Side-chain preferences of a minibinder against a rhodanese domain-containing protein

A loop proline lay at the centre of the site studied here, on a rhodanese domain-containing protein from the Bacteroidota/Chlorobiota group. Together with a nearby methionine, glycine, valine and leucine, it formed a nonpolar patch bordered by charged side chains. The starting design, a 77-residue minibinder, laid its third helix across this patch and set its first helix against basic residues at the edge.

Target sequence: MVASQVVQKLEEEGFKVKISDGGIIAYLHHRTPSRAEIVDAVPELKKCPMGRVEEGVLVEFEDNRFLP

Starting binder sequence: SNADAEIDFETYDRLAEEGLDRYEAAGGIIAPSSDSRVIVNAVVADVGRLEGFSDRQKKEFRRFVRVQLKARKMKNQ

Co-folded model of the target and the binder:
């Protein structure tokens, strides 16, 4: 699975997504998504480290696993 | 008494967040110019000691601290 497919799947599930170096930032309308919601939408992200930013969640891709 | 259960990644996210909170509460500075290696090393040692992490768990956990720190640096921009 590549980064564009991850973005597409998240957007299909209602997330807004921004590209970040080495990963993405996922947002929901009116709240910060949980790790569980992100993984439910894209199970392939279950092992990715995540961190909260202002209103979104930074998801760092493992090395080369989700190449652009 | 046998093999330890793997620590789930949501727990690693939470502990990384709490560890960085303690680092700042103790006077540690997190700014875009801060040396990430210094901060990550300090947090991994602190949380690893409190939680009793093995060397393997510390290595795995380090990835989560690094990402959480990256996220905090982005919030401060």
């Amino acid at each position: 699975m590549v980064a564009s497919q991850v973005v597409q799947k998240l957007e299909e599930e209602g997330f807004k997504v921004k590209i970040s170096d080495g990963g993405i930032i996922a947002y929901l309308h009116h709240r910060t998504p949980s790790r569980a919601e992100i993984v439910d939408a894209v199970p392939e992200l279950k092992k990715c480290p995540m961190g909260r930013v202002e209103e979104g969640v930074l998801v760092e891709f493992e090395d080369n696993r989700f190449l652009p | 008494s046998n093999a330890d259960a793997e620590i789930d990644f949501e727990t690693y996210d939470r502990l990384a967040e709490e560890g960085l909170d303690r680092y700042e509460a103790a006077g540690g500075i997190i700014a875009p110019s801060s040396d990430s290696r210094v901060i990550v090393n300090a947090v991994v040692a602190d949380v690893g000691r409190l939680e009793g992490f093995s060397d393997r768990q510390k290595k795995e956990f380090r990835r989560f601290v690094r990402v959480q720190l990256k996220a905090r640096k982005m919030k401060n921009q």

All structures were computed, and every statement about binding is a prediction drawn from a modelled interface rather than a measurement. Each candidate was made from, and compared with, the best design up to that point, called the reference. Mutations always refer to the binder.

The first candidate carried Val67 to Tyr. This helix 3 valine sat among Pro49, Met50, Leu58 and Glu60 of the target. The result was a large predicted loss, and the complex could not be modelled with confidence. A phenol ring was probably too bulky for the space that valine filled.

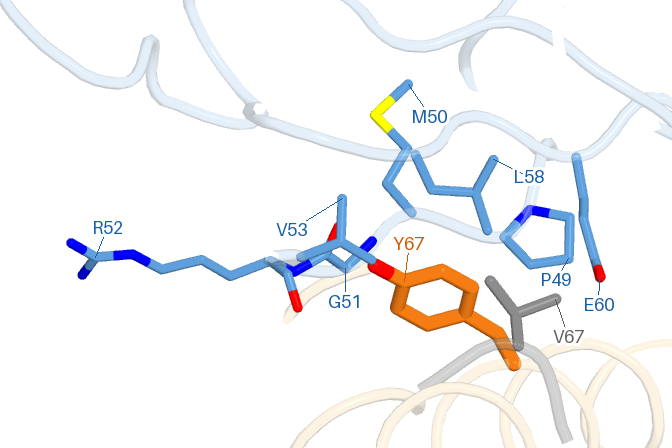
Val67 to Tyr, with the old side chain in gray, the new one in orange, and target residues including Pro49, Met50, Leu58 and Glu60 in blue. Dashes in these pictures mark polar contacts in a single prediction; the discussion ignores those that don't recur across predictions.

Val67 to Pro replaced the same central valine with a residue of similar size. Predicted affinity was far lower, and no reliable binding arrangement emerged. Proline lacks the amide hydrogen needed within a helix, so it may have distorted helix 3 where it crossed the patch.

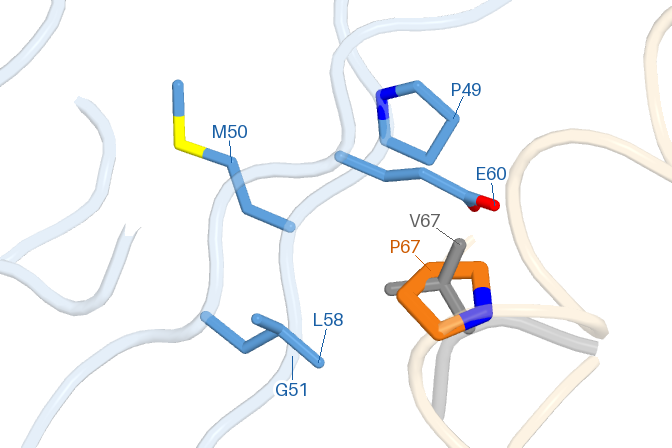
Val67 to Pro beside target Pro49, Met50, Leu58 and Glu60.

One position along, Gln68 to Tyr altered a residue that only grazed target Met50, Gly51 and Arg52. The predicted effect was strongly negative, with the binder's placement left uncertain. Although glutamine made little contact, it may have lain too near the target strand for a rigid ring to take its place.

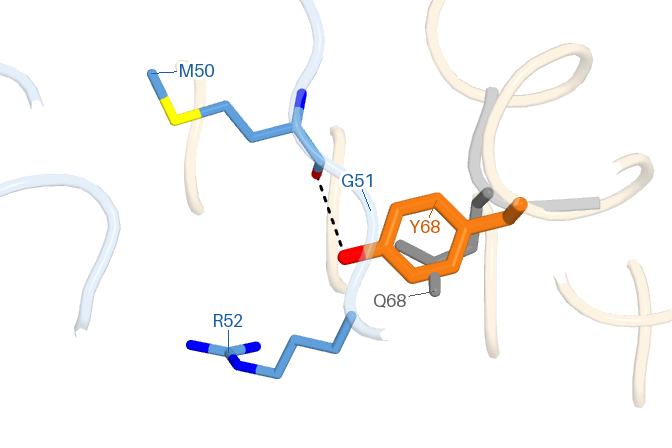
Gln68 to Tyr beside target Met50, Gly51 and Arg52.

Phe64 to Leu removed a helix 3 ring that rested against target Pro49. A large predicted loss followed, without a dependable model of the complex. Aromatic faces pack well on proline rings, and leucine, though also hydrophobic, presumably could not reproduce that flat contact.

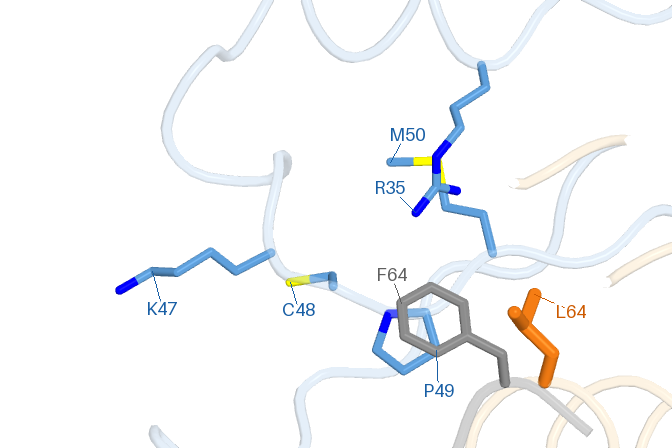
Phe64 to Leu near target Cys48, Pro49 and Met50.

The next candidate combined Phe9 to Tyr with Arg63 to Leu. Phe9, in helix 1, lay against target Lys46 and Lys47, while Arg63, in helix 3, touched target Pro49 and formed a salt bridge with target Glu62. Predicted affinity was lower, and the new contacts could not be assigned. Removing the arginine's charge was a plausible cause, but the added hydroxyl at position 9 could also have contributed.

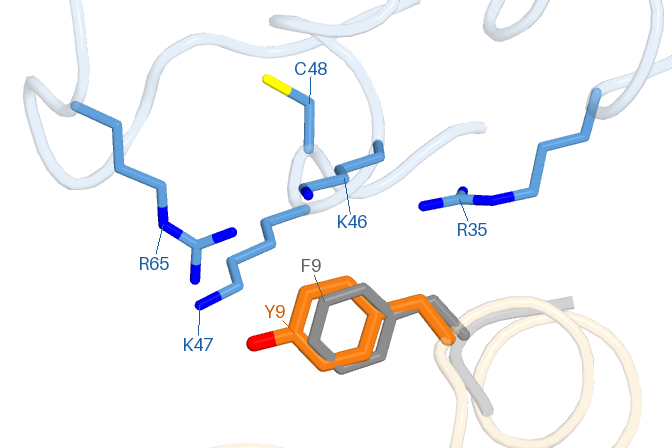
Phe9 to Tyr near target Arg35, Lys46 and Lys47.

Phe9 to Pro, made alone, exchanged the ring beside those two target lysines for a much smaller one. This mutation brought a large predicted gain and was carried forward in a new reference. Pro9 kept the contact with target Lys47 but not Lys46. Elsewhere, binder Glu6 formed a salt bridge with target Lys47, and binder Phe64 reached target Cys48. Proline is generally well tolerated near the start of a helix, and its compact shape may have let the neighbouring residues settle closer to the target loop.

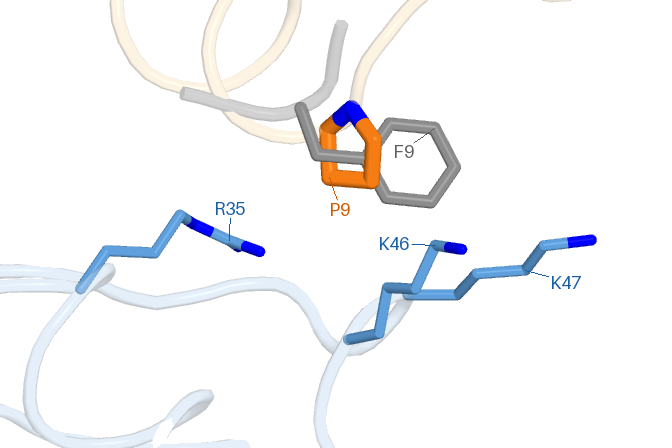
Phe9 to Pro near target Arg35, Lys46 and Lys47.

On this background, Val67 to Ile was paired with Lys75 to Tyr. The valine occupied the middle of the patch, and the lysine, late in helix 3, leaned on target Val53. Predicted affinity fell steeply, and no trustworthy complex was obtained. Even one extra carbon may have crowded position 67, although the tyrosine could equally have been responsible.

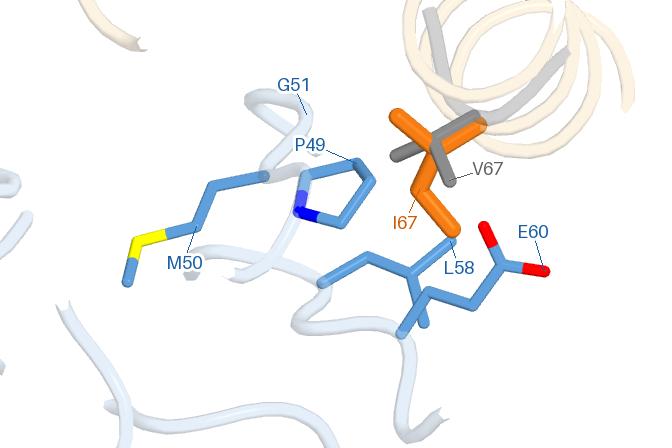
Val67 to Ile among target Pro49, Met50, Leu58 and Glu60.

Arg63 to Tyr and Val67 to Asn changed successive turns of helix 3. Both old residues touched target Pro49, the arginine also meeting target Glu62 and the valine target Met50, Leu58 and Glu60. The pair produced a large predicted loss and left the binding geometry unresolved. Burying a polar amide and removing a positive charge beside a glutamate were both likely costs.

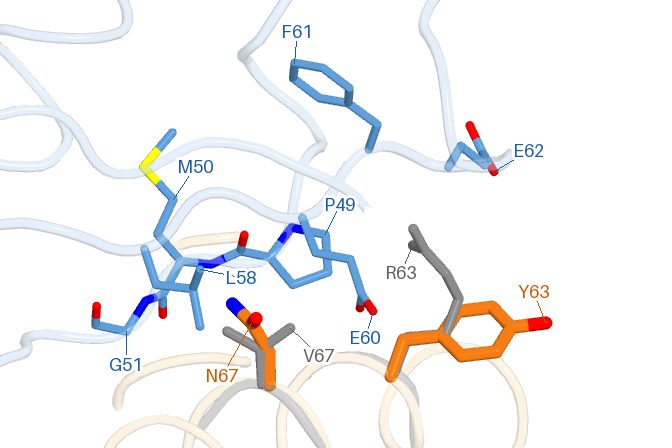
Arg63 to Tyr and Val67 to Asn, laid onto the earlier design's pose, with target Pro49, Leu58, Glu60 and Glu62.

Phe64 to Leu then appeared together with Lys75 to Ala. In the reference, the phenylalanine covered target Cys48 and Pro49, and the lysine met target Val53. The predicted effect was strongly negative, and the binder could not be placed reliably. Since Leu64 alone had caused a large predicted loss, the result said little about the alanine.

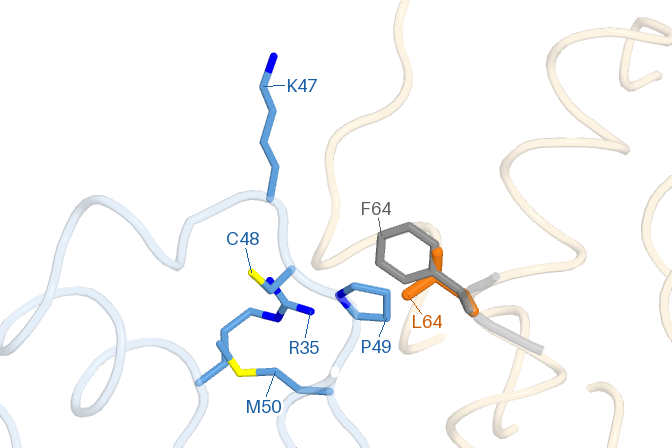
Phe64 to Leu near target Lys47, Cys48 and Pro49.

Arg72 to Ala and Lys75 to Arg both fell near the end of helix 3. Arg72 had no persistent partner on the target, whereas Lys75 rested on target Val53. Predicted affinity was higher, and both mutations joined Pro9 in the reference. Ala72 likewise made no lasting contact, while Arg75 retained target Val53 and added a hydrogen bond to the backbone of target Arg52. The salt bridge from binder Glu6 to target Lys47 disappeared. Arginine's longer reach and additional donors offered a likely explanation, though a contribution from Ala72 could not be excluded.

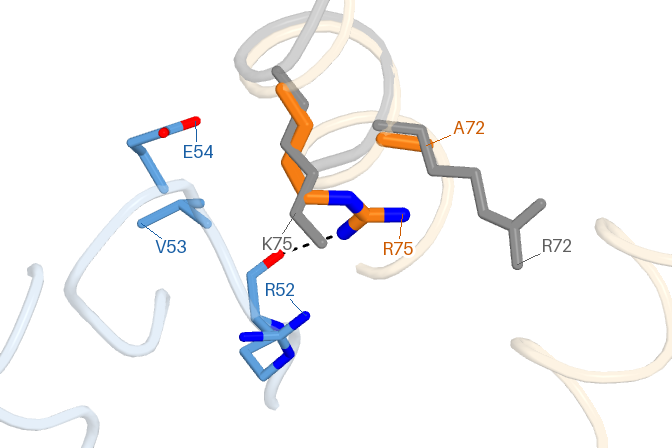
Lys75 to Arg and Arg72 to Ala, with target Arg52, Val53 and Glu54.

Ala72 to Leu enlarged the side chain that stood clear of the interface. Predicted affinity was essentially unchanged, and the reference kept alanine. Leucine found no regular partner either, which suggested that this position had little direct role in recognition.

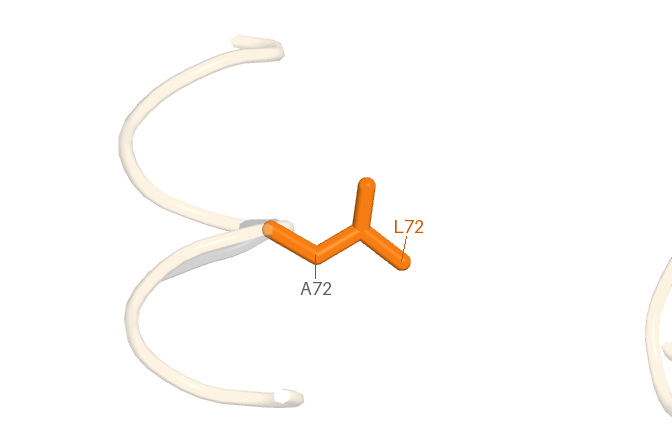
Ala72 to Leu, with no target residue close enough to be drawn.

In helix 1, Asp13 to Val replaced a carboxylate that formed a salt bridge with target Arg35 and a hydrogen bond to the backbone of target Met50. The predicted loss was large. Valine only brushed those two residues, and its inability to supply either polar interaction probably accounted for the result.

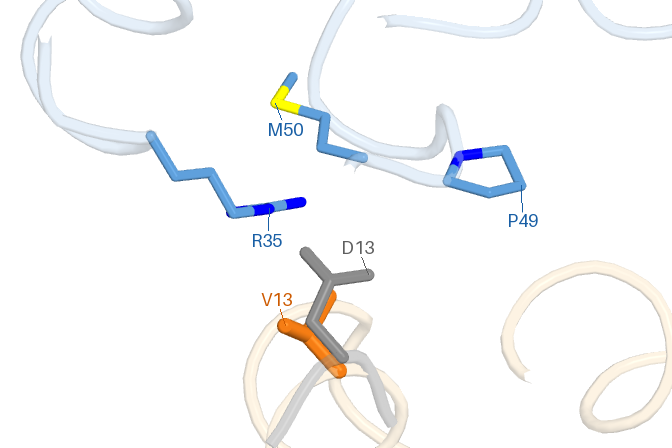
Asp13 to Val near target Arg35, Pro49 and Met50.

Another candidate joined Arg63 to Leu with Val67 to Phe, replacing the arginine that lay along target Pro49 and Glu62 and the valine at the centre of the patch. Predicted affinity was much lower. Leu63 scarcely reached target Pro49, whereas Phe67 kept all of valine's partners and added target Val59. The ring may have been accommodated only with strain, or the weakened packing at position 63 may have outweighed its wider contact.

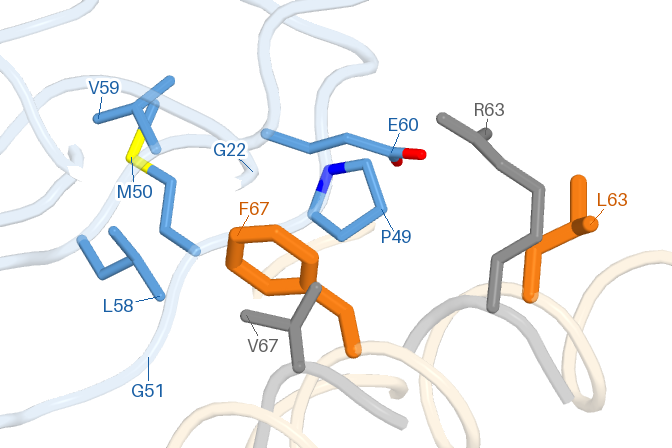
Val67 to Phe and Arg63 to Leu, with target Pro49, Met50, Leu58, Val59 and Glu60.

Val67 to Tyr was next combined with Arg75 to Gly, altering both the central valine and the arginine that engaged target Arg52 and Val53. A large predicted loss resulted, with no credible bound arrangement. The earlier result for Tyr67 alone suggested crowding, and glycine may have compounded it by removing a side chain and loosening the helix end.

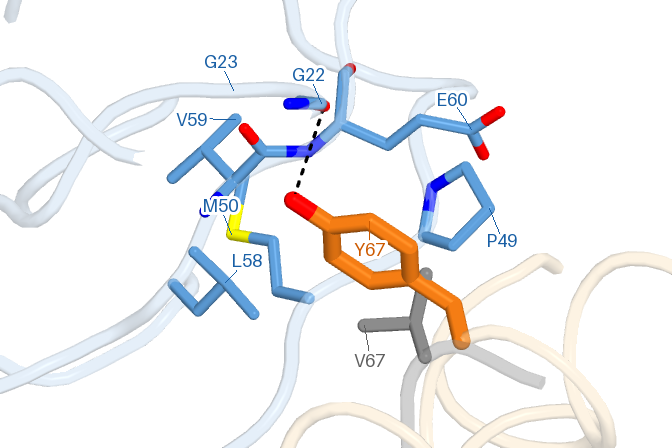
Val67 to Tyr among target Pro49, Met50, Leu58 and Glu60.

Phe64 to Asp put a short acid in place of the ring on target Cys48 and Pro49. Its predicted effect was strongly negative. Asp64 retained only the proline contact, and binder Asp13 lost its hydrogen bond to the backbone of target Met50. Taken with the leucine result, this suggested a need for the aromatic ring, perhaps also to hold neighbouring contacts in register.

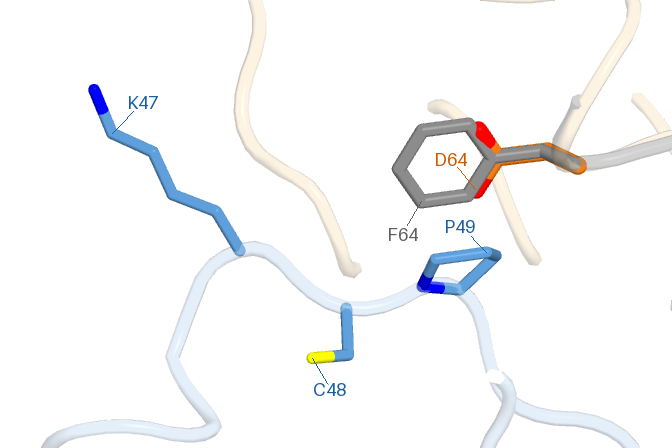
Phe64 to Asp beside target Lys47, Cys48 and Pro49.

Arg75 to Leu substituted a nonpolar side chain for the one that bonded to the backbone of target Arg52 and lay against target Val53. Predicted affinity was lower. Leucine touched target Val53 and Glu54 but could not donate the hydrogen bond, supporting the inference that this bond was part of arginine's value.

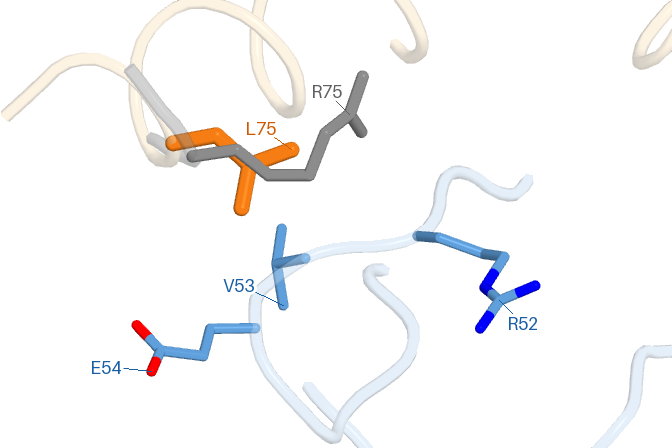
Arg75 to Leu beside target Arg52, Val53 and Glu54.

Pro9 to Leu and Asp13 to Val were made together in helix 1, where the proline met target Lys47 and the aspartate engaged target Arg35 and Met50. The candidate showed a large predicted loss, and its interface could not be defined. Val13 alone had behaved similarly in predicted affinity, so the effect of Leu9 remained unknown.

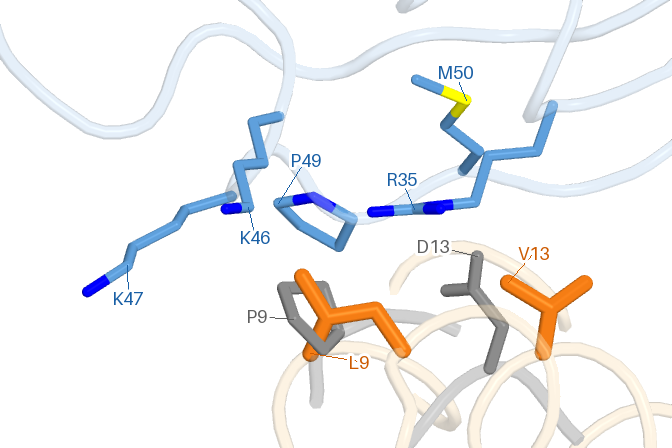
Pro9 to Leu and Asp13 to Val, with target Arg35, Lys47 and Met50.

Glu6 to Asp and Asp13 to Glu changed the lengths of two acidic side chains. Glu6, in a loop, by then had no stable target contact, while Asp13 linked target Arg35 and Met50. The predicted effect was about neutral, and neither mutation was kept. Asp6 lightly touched target Lys47, and Glu13 preserved the salt bridge without the backbone hydrogen bond. Binder Val67 also lost contact with target Leu58. Charge therefore seemed to matter more than exact length at position 13, although compensation by Asp6 was possible.

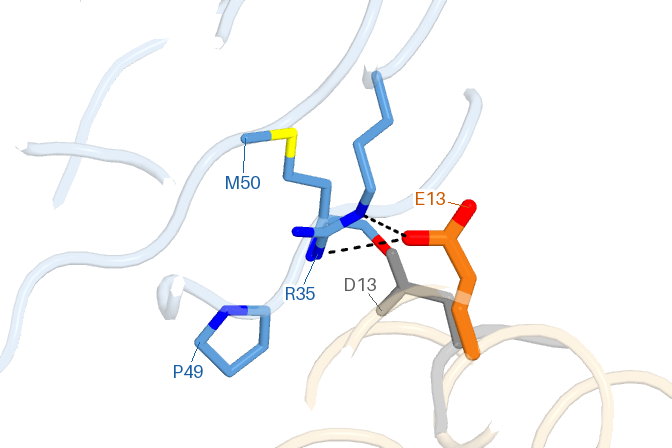
Asp13 to Glu near target Arg35, Pro49 and Met50.

Glu10 to Ala and Gln68 to Asn shortened a side chain on each interface helix. Glu10 lay against target Arg35, and Gln68, in this reference, formed a hydrogen bond to the backbone of target Met50. The pair gave a predicted gain, and both mutations were retained. Ala10 barely reached target Arg35, while Asn68 kept the hydrogen bond. Binder Glu17 recovered the salt bridge with target Arg52 seen in the starting design, and binder Phe64 lost contact with target Cys48. A small shift in the helices may have been involved, but the contacts did not establish which mutation was responsible.

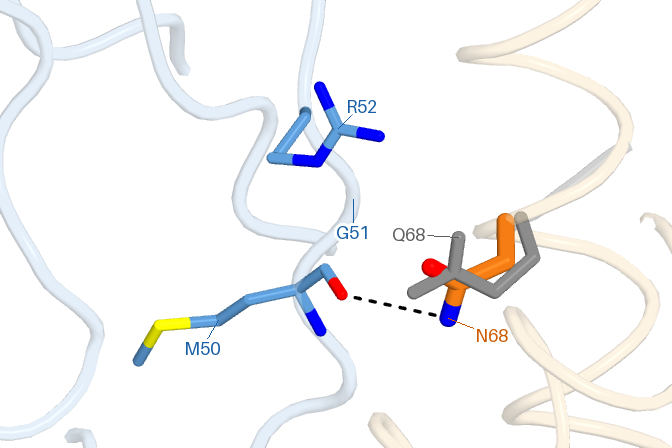
Gln68 to Asn beside target Met50, Gly51 and Arg52.

That candidate was the best of the series. It carried Phe9 to Pro, Glu10 to Ala, Gln68 to Asn, Arg72 to Ala and Lys75 to Arg, with a confidently modelled interface and far higher predicted affinity than the starting design.

Final binder sequence: SNADAEIDPATYDRLAEEGLDRYEAAGGIIAPSSDSRVIVNAVVADVGRLEGFSDRQKKEFRRFVRVNLKAAKMRNQ

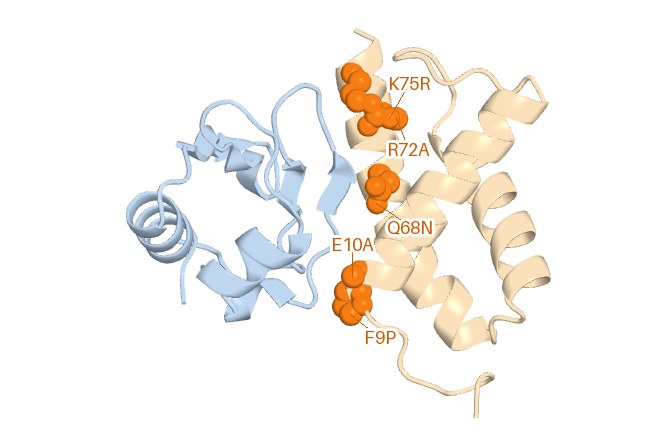
The final complex, with the target in pale blue, the binder in pale orange and the side chains that differ from the start as orange spheres.

Overall, the predictions favored a closely fitted nonpolar centre on helix 3, with aromatic Phe64 on target Pro49 and compact Val67 among target Pro49, Met50, Leu58 and Glu60. Binder Ala71 and Met74 extended this surface over target Gly51 and Val53, though neither was varied. Around the centre, the predictions favored an acid at position 13 facing target Arg35, an arginine at position 75 reaching the backbone of target Arg52, an amide at position 68 beside the backbone of target Met50, and proline at position 9 against target Lys47. Binder Glu17 and Arg63 paired with target Arg52 and Glu62, and binder Lys70 bonded to the backbone of target Asp21, but their separate contributions were not tested.

The changes to avoid, according to the predictions, were a bulky ring or proline at position 67, tyrosine at position 68, removal of the ring at position 64, and nonpolar replacements at positions 13 and 75. Position 72 appeared tolerant. What the models favored was a snug fit around the target's proline loop, bordered by complementary charges and hydrogen bonds to its exposed backbone.